Designing a helical minibinder against a DUF4440 domain

Much of this site is built from loops, and they present an awkward chemical mix. Phenylalanine and leucine side chains offer greasy surface to cover, while the glycines, serines and asparagines among them bring polar groups that are costly to bury without a partner. A binder has to accommodate both.

The target is a DUF4440 domain-containing protein from an Actinomycetes bacterium: MISKLEVQKAAAEIVAAFGSHNSDQYFSAFDPQATFIFHNTNTVLRNRFEYEKLWKVWESEGFHVISCESTQPLIQIISSEVAIFTHHVATQSTFGFGSTVTQERETIIFRLVNQKLLGIHEHLSLNPNFLS

The starting design is a 73-residue minibinder that meets it with two helices: RRLEEARARLRRRYRRRFDRFKAELKRDIRRLPDETGGDPDEYQRLYYQATQRFFRRQRRLIREFRRELEALQ

This is the structural model for those sequences.
């Protein structure tokens, strides 16, 4: 039986790992079969490996996350094993010639897998004024 | 030393171009309510067009910057 507190902790660990650009810890928070939707990709990333490949391409181009701030969390407990987490994220990142803070809304679907909450789907959409 | 100065000049040039693209996108989005007169379908279309243009420009800048940076070595 999962609780809102457990979901809050799992989400906080994702935000901390992402915000510190800790790739190993960040990706370990997601199921290998997780799916991802980002504004800068043309298709749904069909599993974690596809996202890891894309992440490495971004890193080769100079991508680095400087910070990530999570606000306005909302948690819906769907079942004993599934929860929906939504929040606003402000991500500061760079590609080597300056940084930008991007404002987004994110949905992460968590599932309890072998007694660990793992992200099984992530969807990011841009706020209307995402560069502010 | 001279190499580091050349890299810094290159970074500043690309930063200025990127800042300009960001400002253009902010202006384009700010104008949408007036340009679309409250039409949600037209707003969505123009918003998508503006944001896709911005991300294409950003991607191009990133690739050009990496090529020029590598050429300095």

All structures and outcomes here are computational predictions, evaluated at the interface, and none is a measurement. Each step makes one mutation in the binder and compares it with the current lead, initially the starting design.

1. K26Y gives a large predicted loss. Lys26, on helix 1, lies against the target's Leu131, and with tyrosine there the binder cannot be placed reliably. A rigid ring may fit poorly where a flexible chain can adapt.

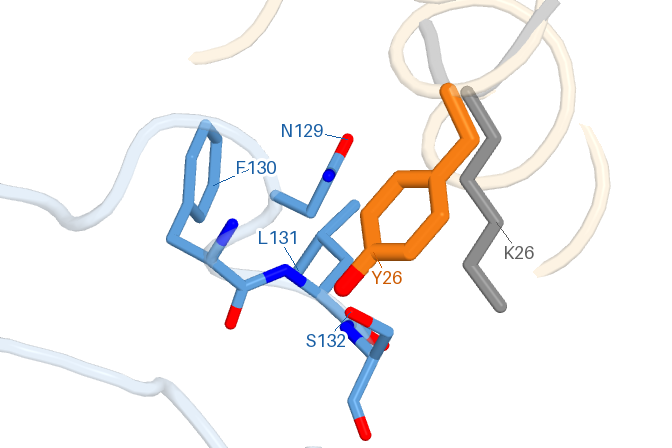
K26Y, overlaid on the earlier design's pose near target Phe130 and Leu131, with the old side chain gray, the new one orange and target residues blue. In every panel, a dashed line is a polar contact in that particular model; some don't hold up in repeat predictions, and the text doesn't count them.

2. F65M is a far poorer predicted binder. Phe65, on helix 2, rests against the target's Gly96 and Phe97, and the methionine variant has no dependable docking arrangement. A flat ring probably covers glycine backbone and an aromatic neighbor better than a flexible chain does.

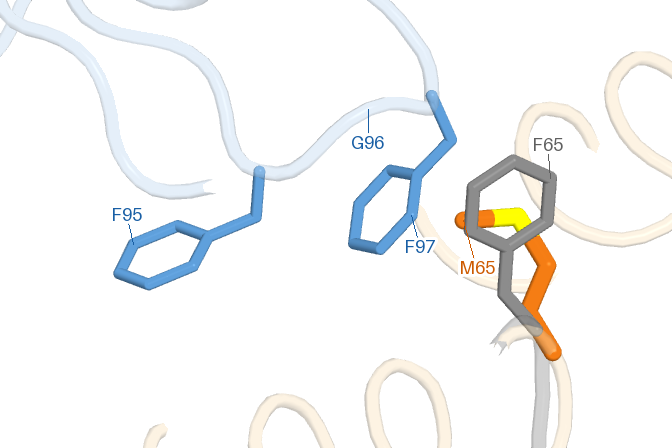
F65M beside target Phe95, Gly96 and Phe97.

3. With F55R, predicted affinity is much lower. Phe55, on helix 2, touches the target's His39, Leu126 and Phe130. Arginine brings a charge to this largely nonpolar patch, a likely reason why the modelled complex becomes uncertain.

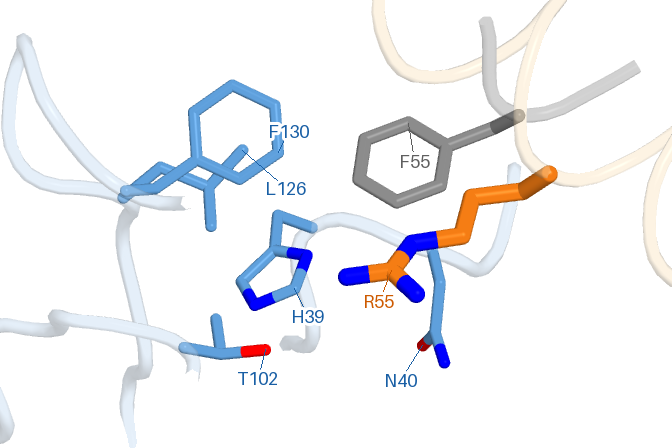
F55R with target His39, Leu126 and Phe130.

4. K22A scores below the current lead. Lys22, on helix 1, hydrogen-bonds to the target's Thr100 and leans on Leu131, whereas alanine only grazes Leu131. Binder Arg15 and Phe18 find new contacts, but Tyr47 and Thr51 lose their hold on the target's C-terminal loop. The long side chain may help seat that loop.

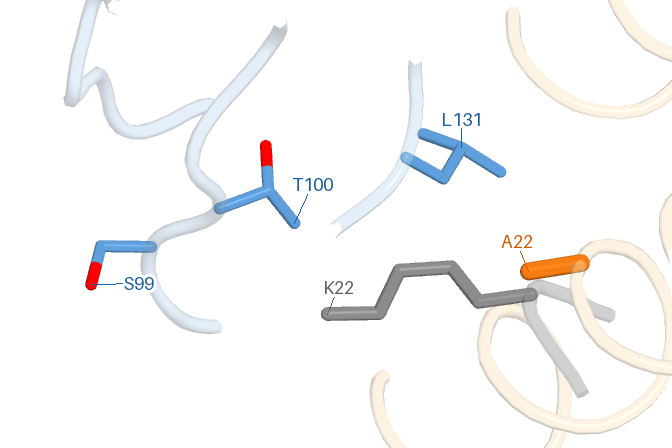
K22A near target Ser99, Thr100 and Leu131.

5. F55I is expected to be a weaker binder. Isoleucine touches the target's Asn40 in place of His39, Leu126 and Phe130. Binder Arg11 and Phe18 gain contacts, while Lys22 loses its bond to Thr100 and Leu25 leaves Phe130. A shorter, branched side chain seems unable to span the patch.

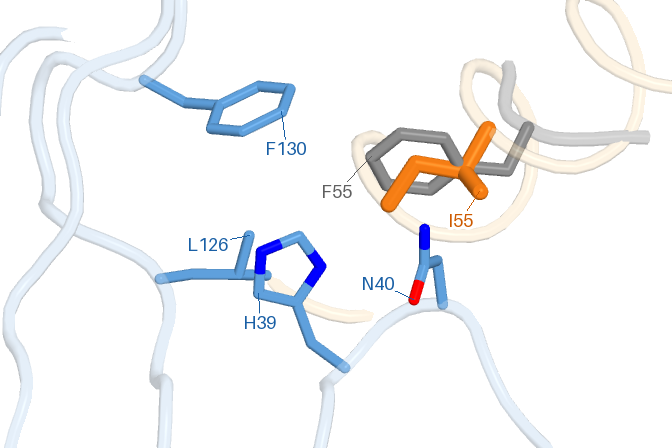
F55I among target His39, Asn40, Leu126 and Phe130.

6. R11M brings a predicted loss. On helix 1, arginine and methionine alike just brush the target's Gly96 and Phe97, so the contacts do not explain the difference.

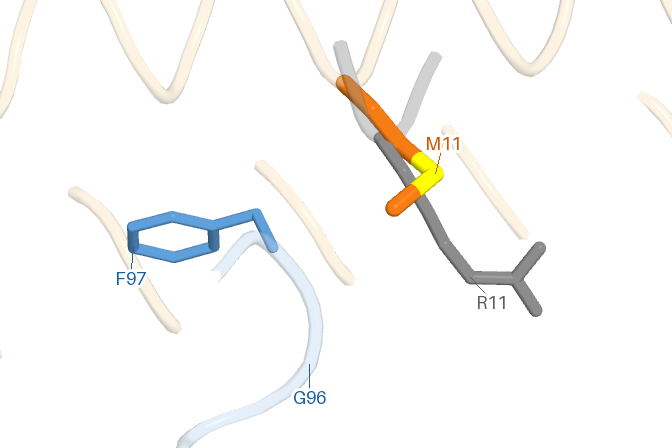
R11M next to target Gly96 and Phe97.

7. R15A scores about level with the current lead and is not kept. Arg15, on helix 1, skims the target's Phe97, and alanine skims Phe97 and Gly98. Binder Phe18 gains contact with Thr100 as Lys22 loses its bond there. The arginine appears to contribute little in this design.

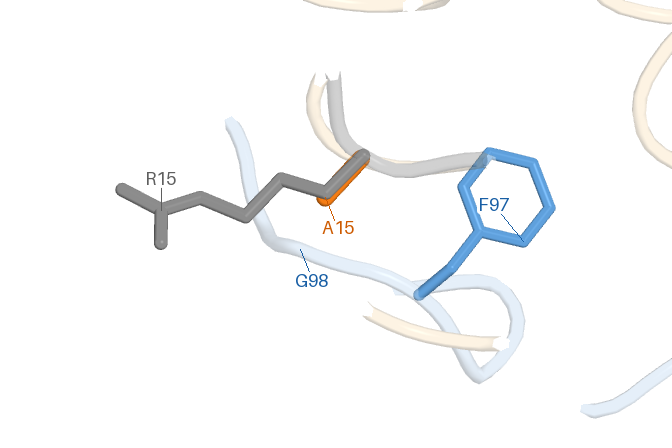
R15A alongside target Phe97 and Gly98.

8. For L25Q, the predicted loss is large. Leu25, on helix 1, nestles against the target's Phe130 and Leu131, and the glutamine variant finds no convincing placement. Burying an amide against two hydrocarbon side chains probably sacrifices hydration for little return.

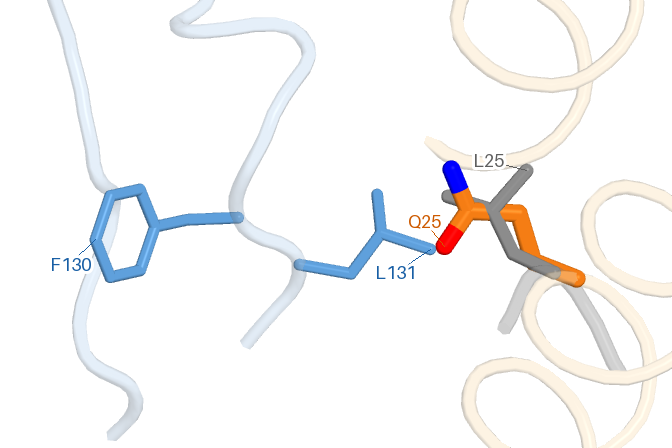
L25Q facing target Phe130 and Leu131.

9. K22P scores far below the current lead, and the complex can no longer be modelled with confidence. Like alanine, proline lacks lysine's reach toward the target's Thr100 and Leu131. It also lacks a backbone NH and may distort helix 1, which could explain the steeper fall.

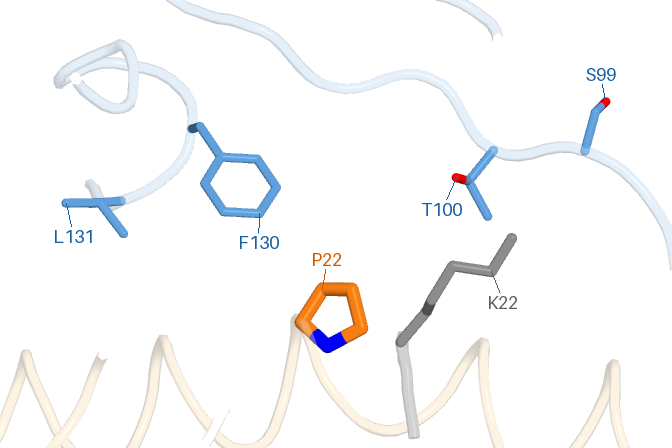
K22P with target Ser99, Thr100, Phe130 and Leu131.

10. R11F is expected to be a much weaker binder. Arg11 has only glancing contact with the target's Gly96 and Phe97, and phenylalanine leaves the binder's position unresolved. Both hydrophobic replacements fare badly, so this edge position may prefer a polar, well-hydrated side chain.

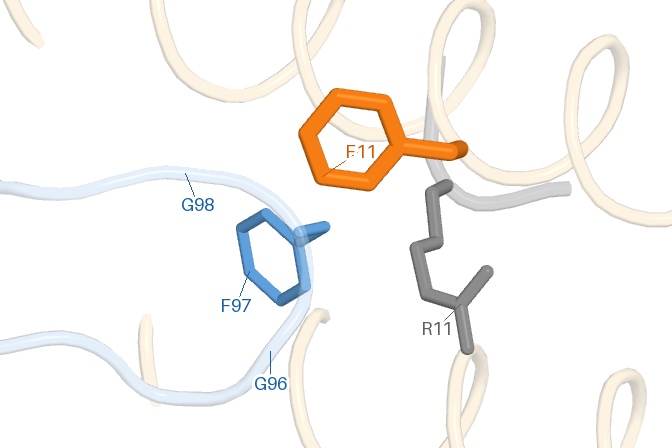
R11F by target Gly96, Phe97 and Gly98.

11. Predicted affinity is far lower with F55Y. Tyrosine adds only a hydroxyl to the ring that meets the target's His39, Leu126 and Phe130, yet no trustworthy complex emerges. There may be neither room nor a partner for that group.

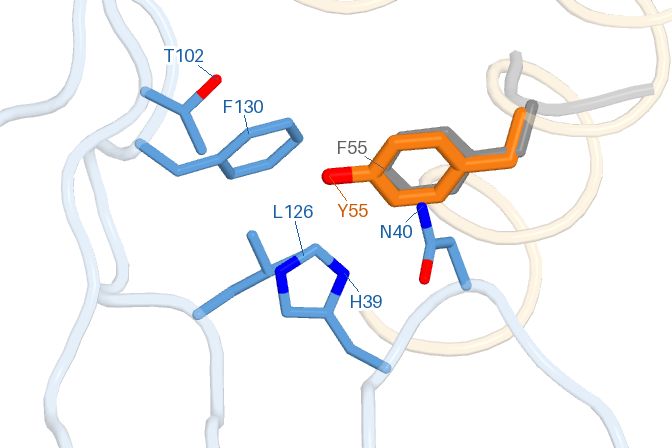
F55Y near target His39, Asn40, Leu126 and Phe130.

12. F65Q produces a large predicted loss, with the docking left in doubt. A polar amide replaces the ring that covers the target's Gly96 and Phe97. Together with the methionine result, this suggests a need for broad, flat, nonpolar surface.

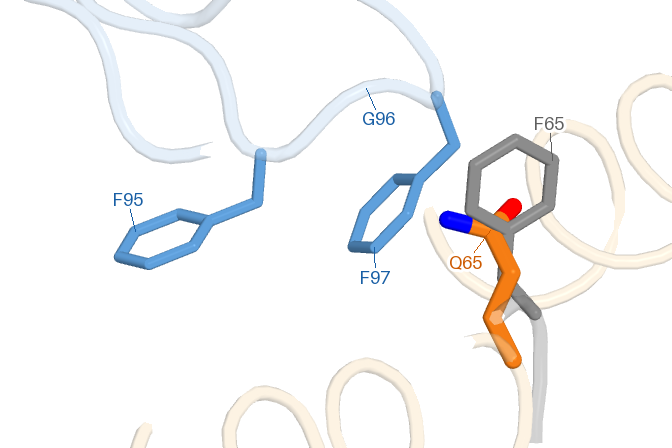
F65Q at target Phe95, Gly96 and Phe97.

13. F55M is a much poorer predicted binder and has no well-defined placement. Methionine is nonpolar, but lacks the ring that bridges the target's His39, Leu126 and Phe130. Across the replacements tried here, neither hydrophobicity nor aromaticity alone suffices, which points to a close fit for phenylalanine.

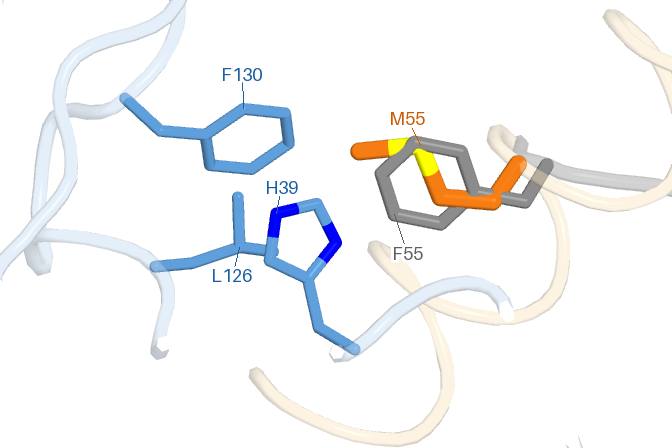
F55M against target His39, Leu126 and Phe130.

14. F65V scores below the current lead. Valine keeps contact with the target's Phe97 but misses Gly96, and the binder settles differently. Binder Arg11 meets Phe97 as Phe18 leaves it, and Lys22 trades Thr100 and Leu131 for Phe130. Valine seems too small to hold the original arrangement.

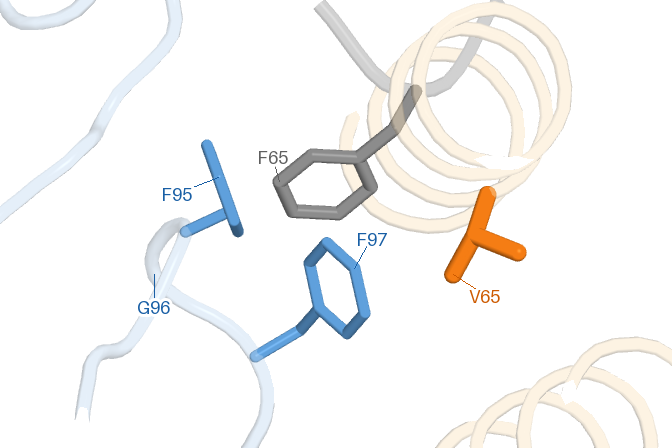
F65V close to target Phe95, Gly96 and Phe97.

15. Q52E gives a predicted gain and becomes the current lead. Gln52, on helix 2, lightly touches the target's His39, while glutamate makes no persistent contact. Binder Lys26 gains a hydrogen bond to the backbone of Ser132, and Lys22 loses its bond to Thr100. The benefit may be indirect, perhaps from an added negative charge stabilizing an arginine-rich binder, but the contacts do not settle this.

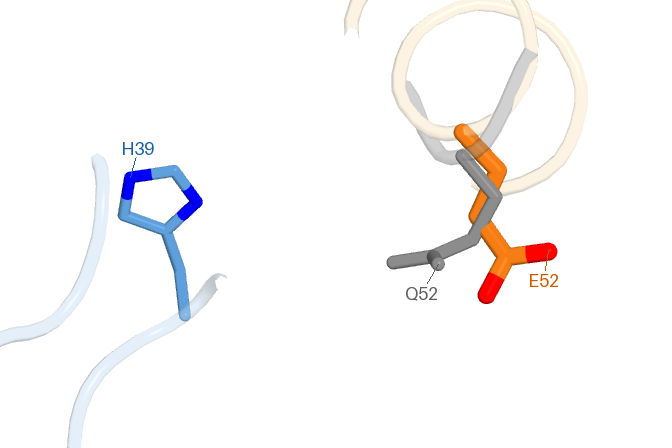
Q52E and target His39.

16. With F18L, predicted affinity is higher, and the new lead carries Q52E/F18L. Leucine, on helix 1, touches the target's Phe97 just as phenylalanine does. Binder Arg15 moves from Phe97 to Gly98, and Ile62 lets go of Glu61. The smaller side chain may let this loop settle more comfortably against the helices.

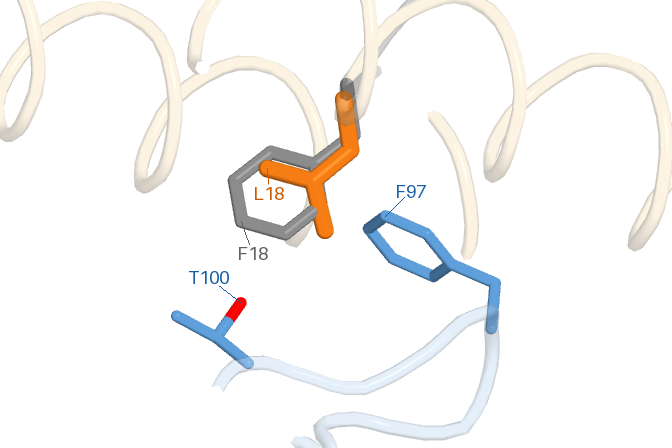
F18L beside target Phe97 and Thr100.

17. Y47F is a poorer predicted binder than the current lead. Tyr47, on helix 2, rests on the target's Pro128 and hydrogen-bonds to the backbone of Asn127 and Pro128. Phenylalanine keeps the ring contact, and both it and binder Thr51 reach Leu126, but the hydrogen bonds vanish. The added packing apparently cannot replace the hydroxyl.

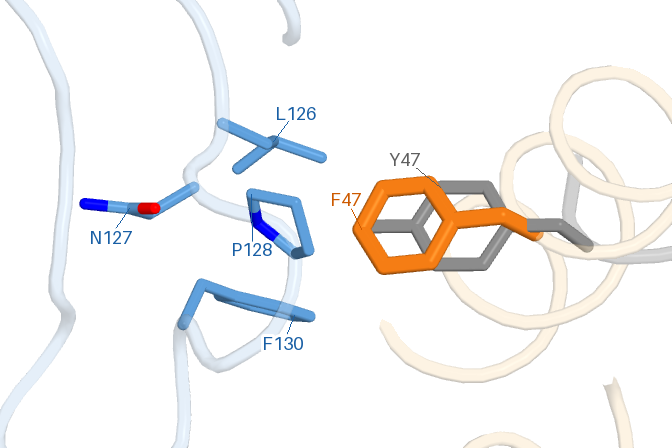
Y47F with target Leu126, Asn127, Pro128 and Phe130.

18. F65V, now made on the Q52E/F18L lead, brings a large predicted loss. The ring's contacts with the target's Gly96 and Phe97 give way to an uncertain complex. The drop is steeper than in step 14, perhaps because positions 18 and 65 both border Phe97 and shrinking both leaves it too little cover.

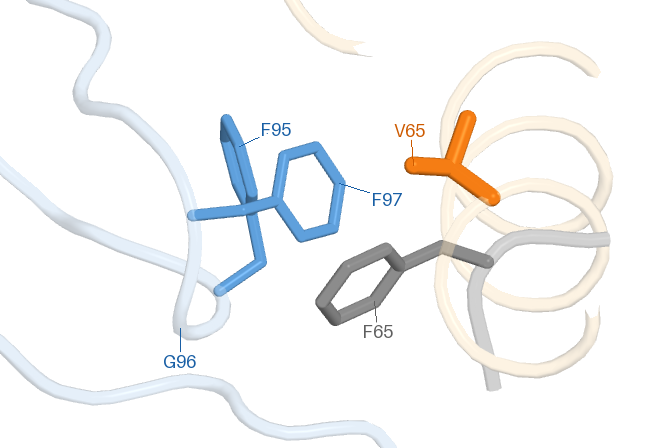
F65V near target Phe95, Gly96 and Phe97.

The best design carries Q52E/F18L. It scores far above the starting design, and its predicted interface is a confident one.

Its sequence is: RRLEEARARLRRRYRRRLDRFKAELKRDIRRLPDETGGDPDEYQRLYYQATERFFRRQRRLIREFRRELEALQ

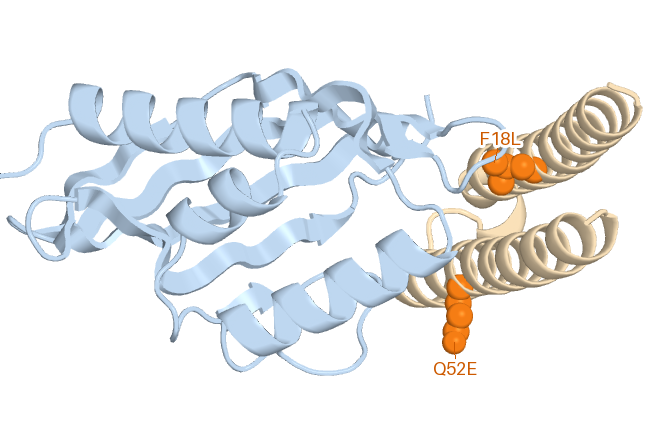
The final complex, with the target pale blue, the binder pale orange and the Q52E/F18L side chains as orange spheres.

The predictions favor a binder that covers two hydrophobic patches on this target. Around target Phe97, binder Tyr14, Leu18, Leu61, Ile62 and Phe65 form the cover. Position 65 does best with phenylalanine, which also reaches Gly96, while position 18 does better with the smaller leucine. Around target Phe130 and Leu131, the cover comes from binder Leu25, Thr51, Phe54 and Phe55, flanked by Lys22 and Lys26. Position 25 appears to need a nonpolar side chain, and position 55 prefers phenylalanine to every alternative tried. Positions 14, 51, 54, 61 and 62 are untested, so their roles rest on modelled contacts alone.

At the margins, the predictions favor polar groups: a tyrosine hydroxyl at binder position 47 for the backbone of target Asn127 and Pro128, long lysines at 22 and 26, arginine at 11 and glutamate at 52. They argue against polar groups within the hydrophobic patches, proline at 22, and extra rings or greasy side chains at edge positions such as 11 and 26.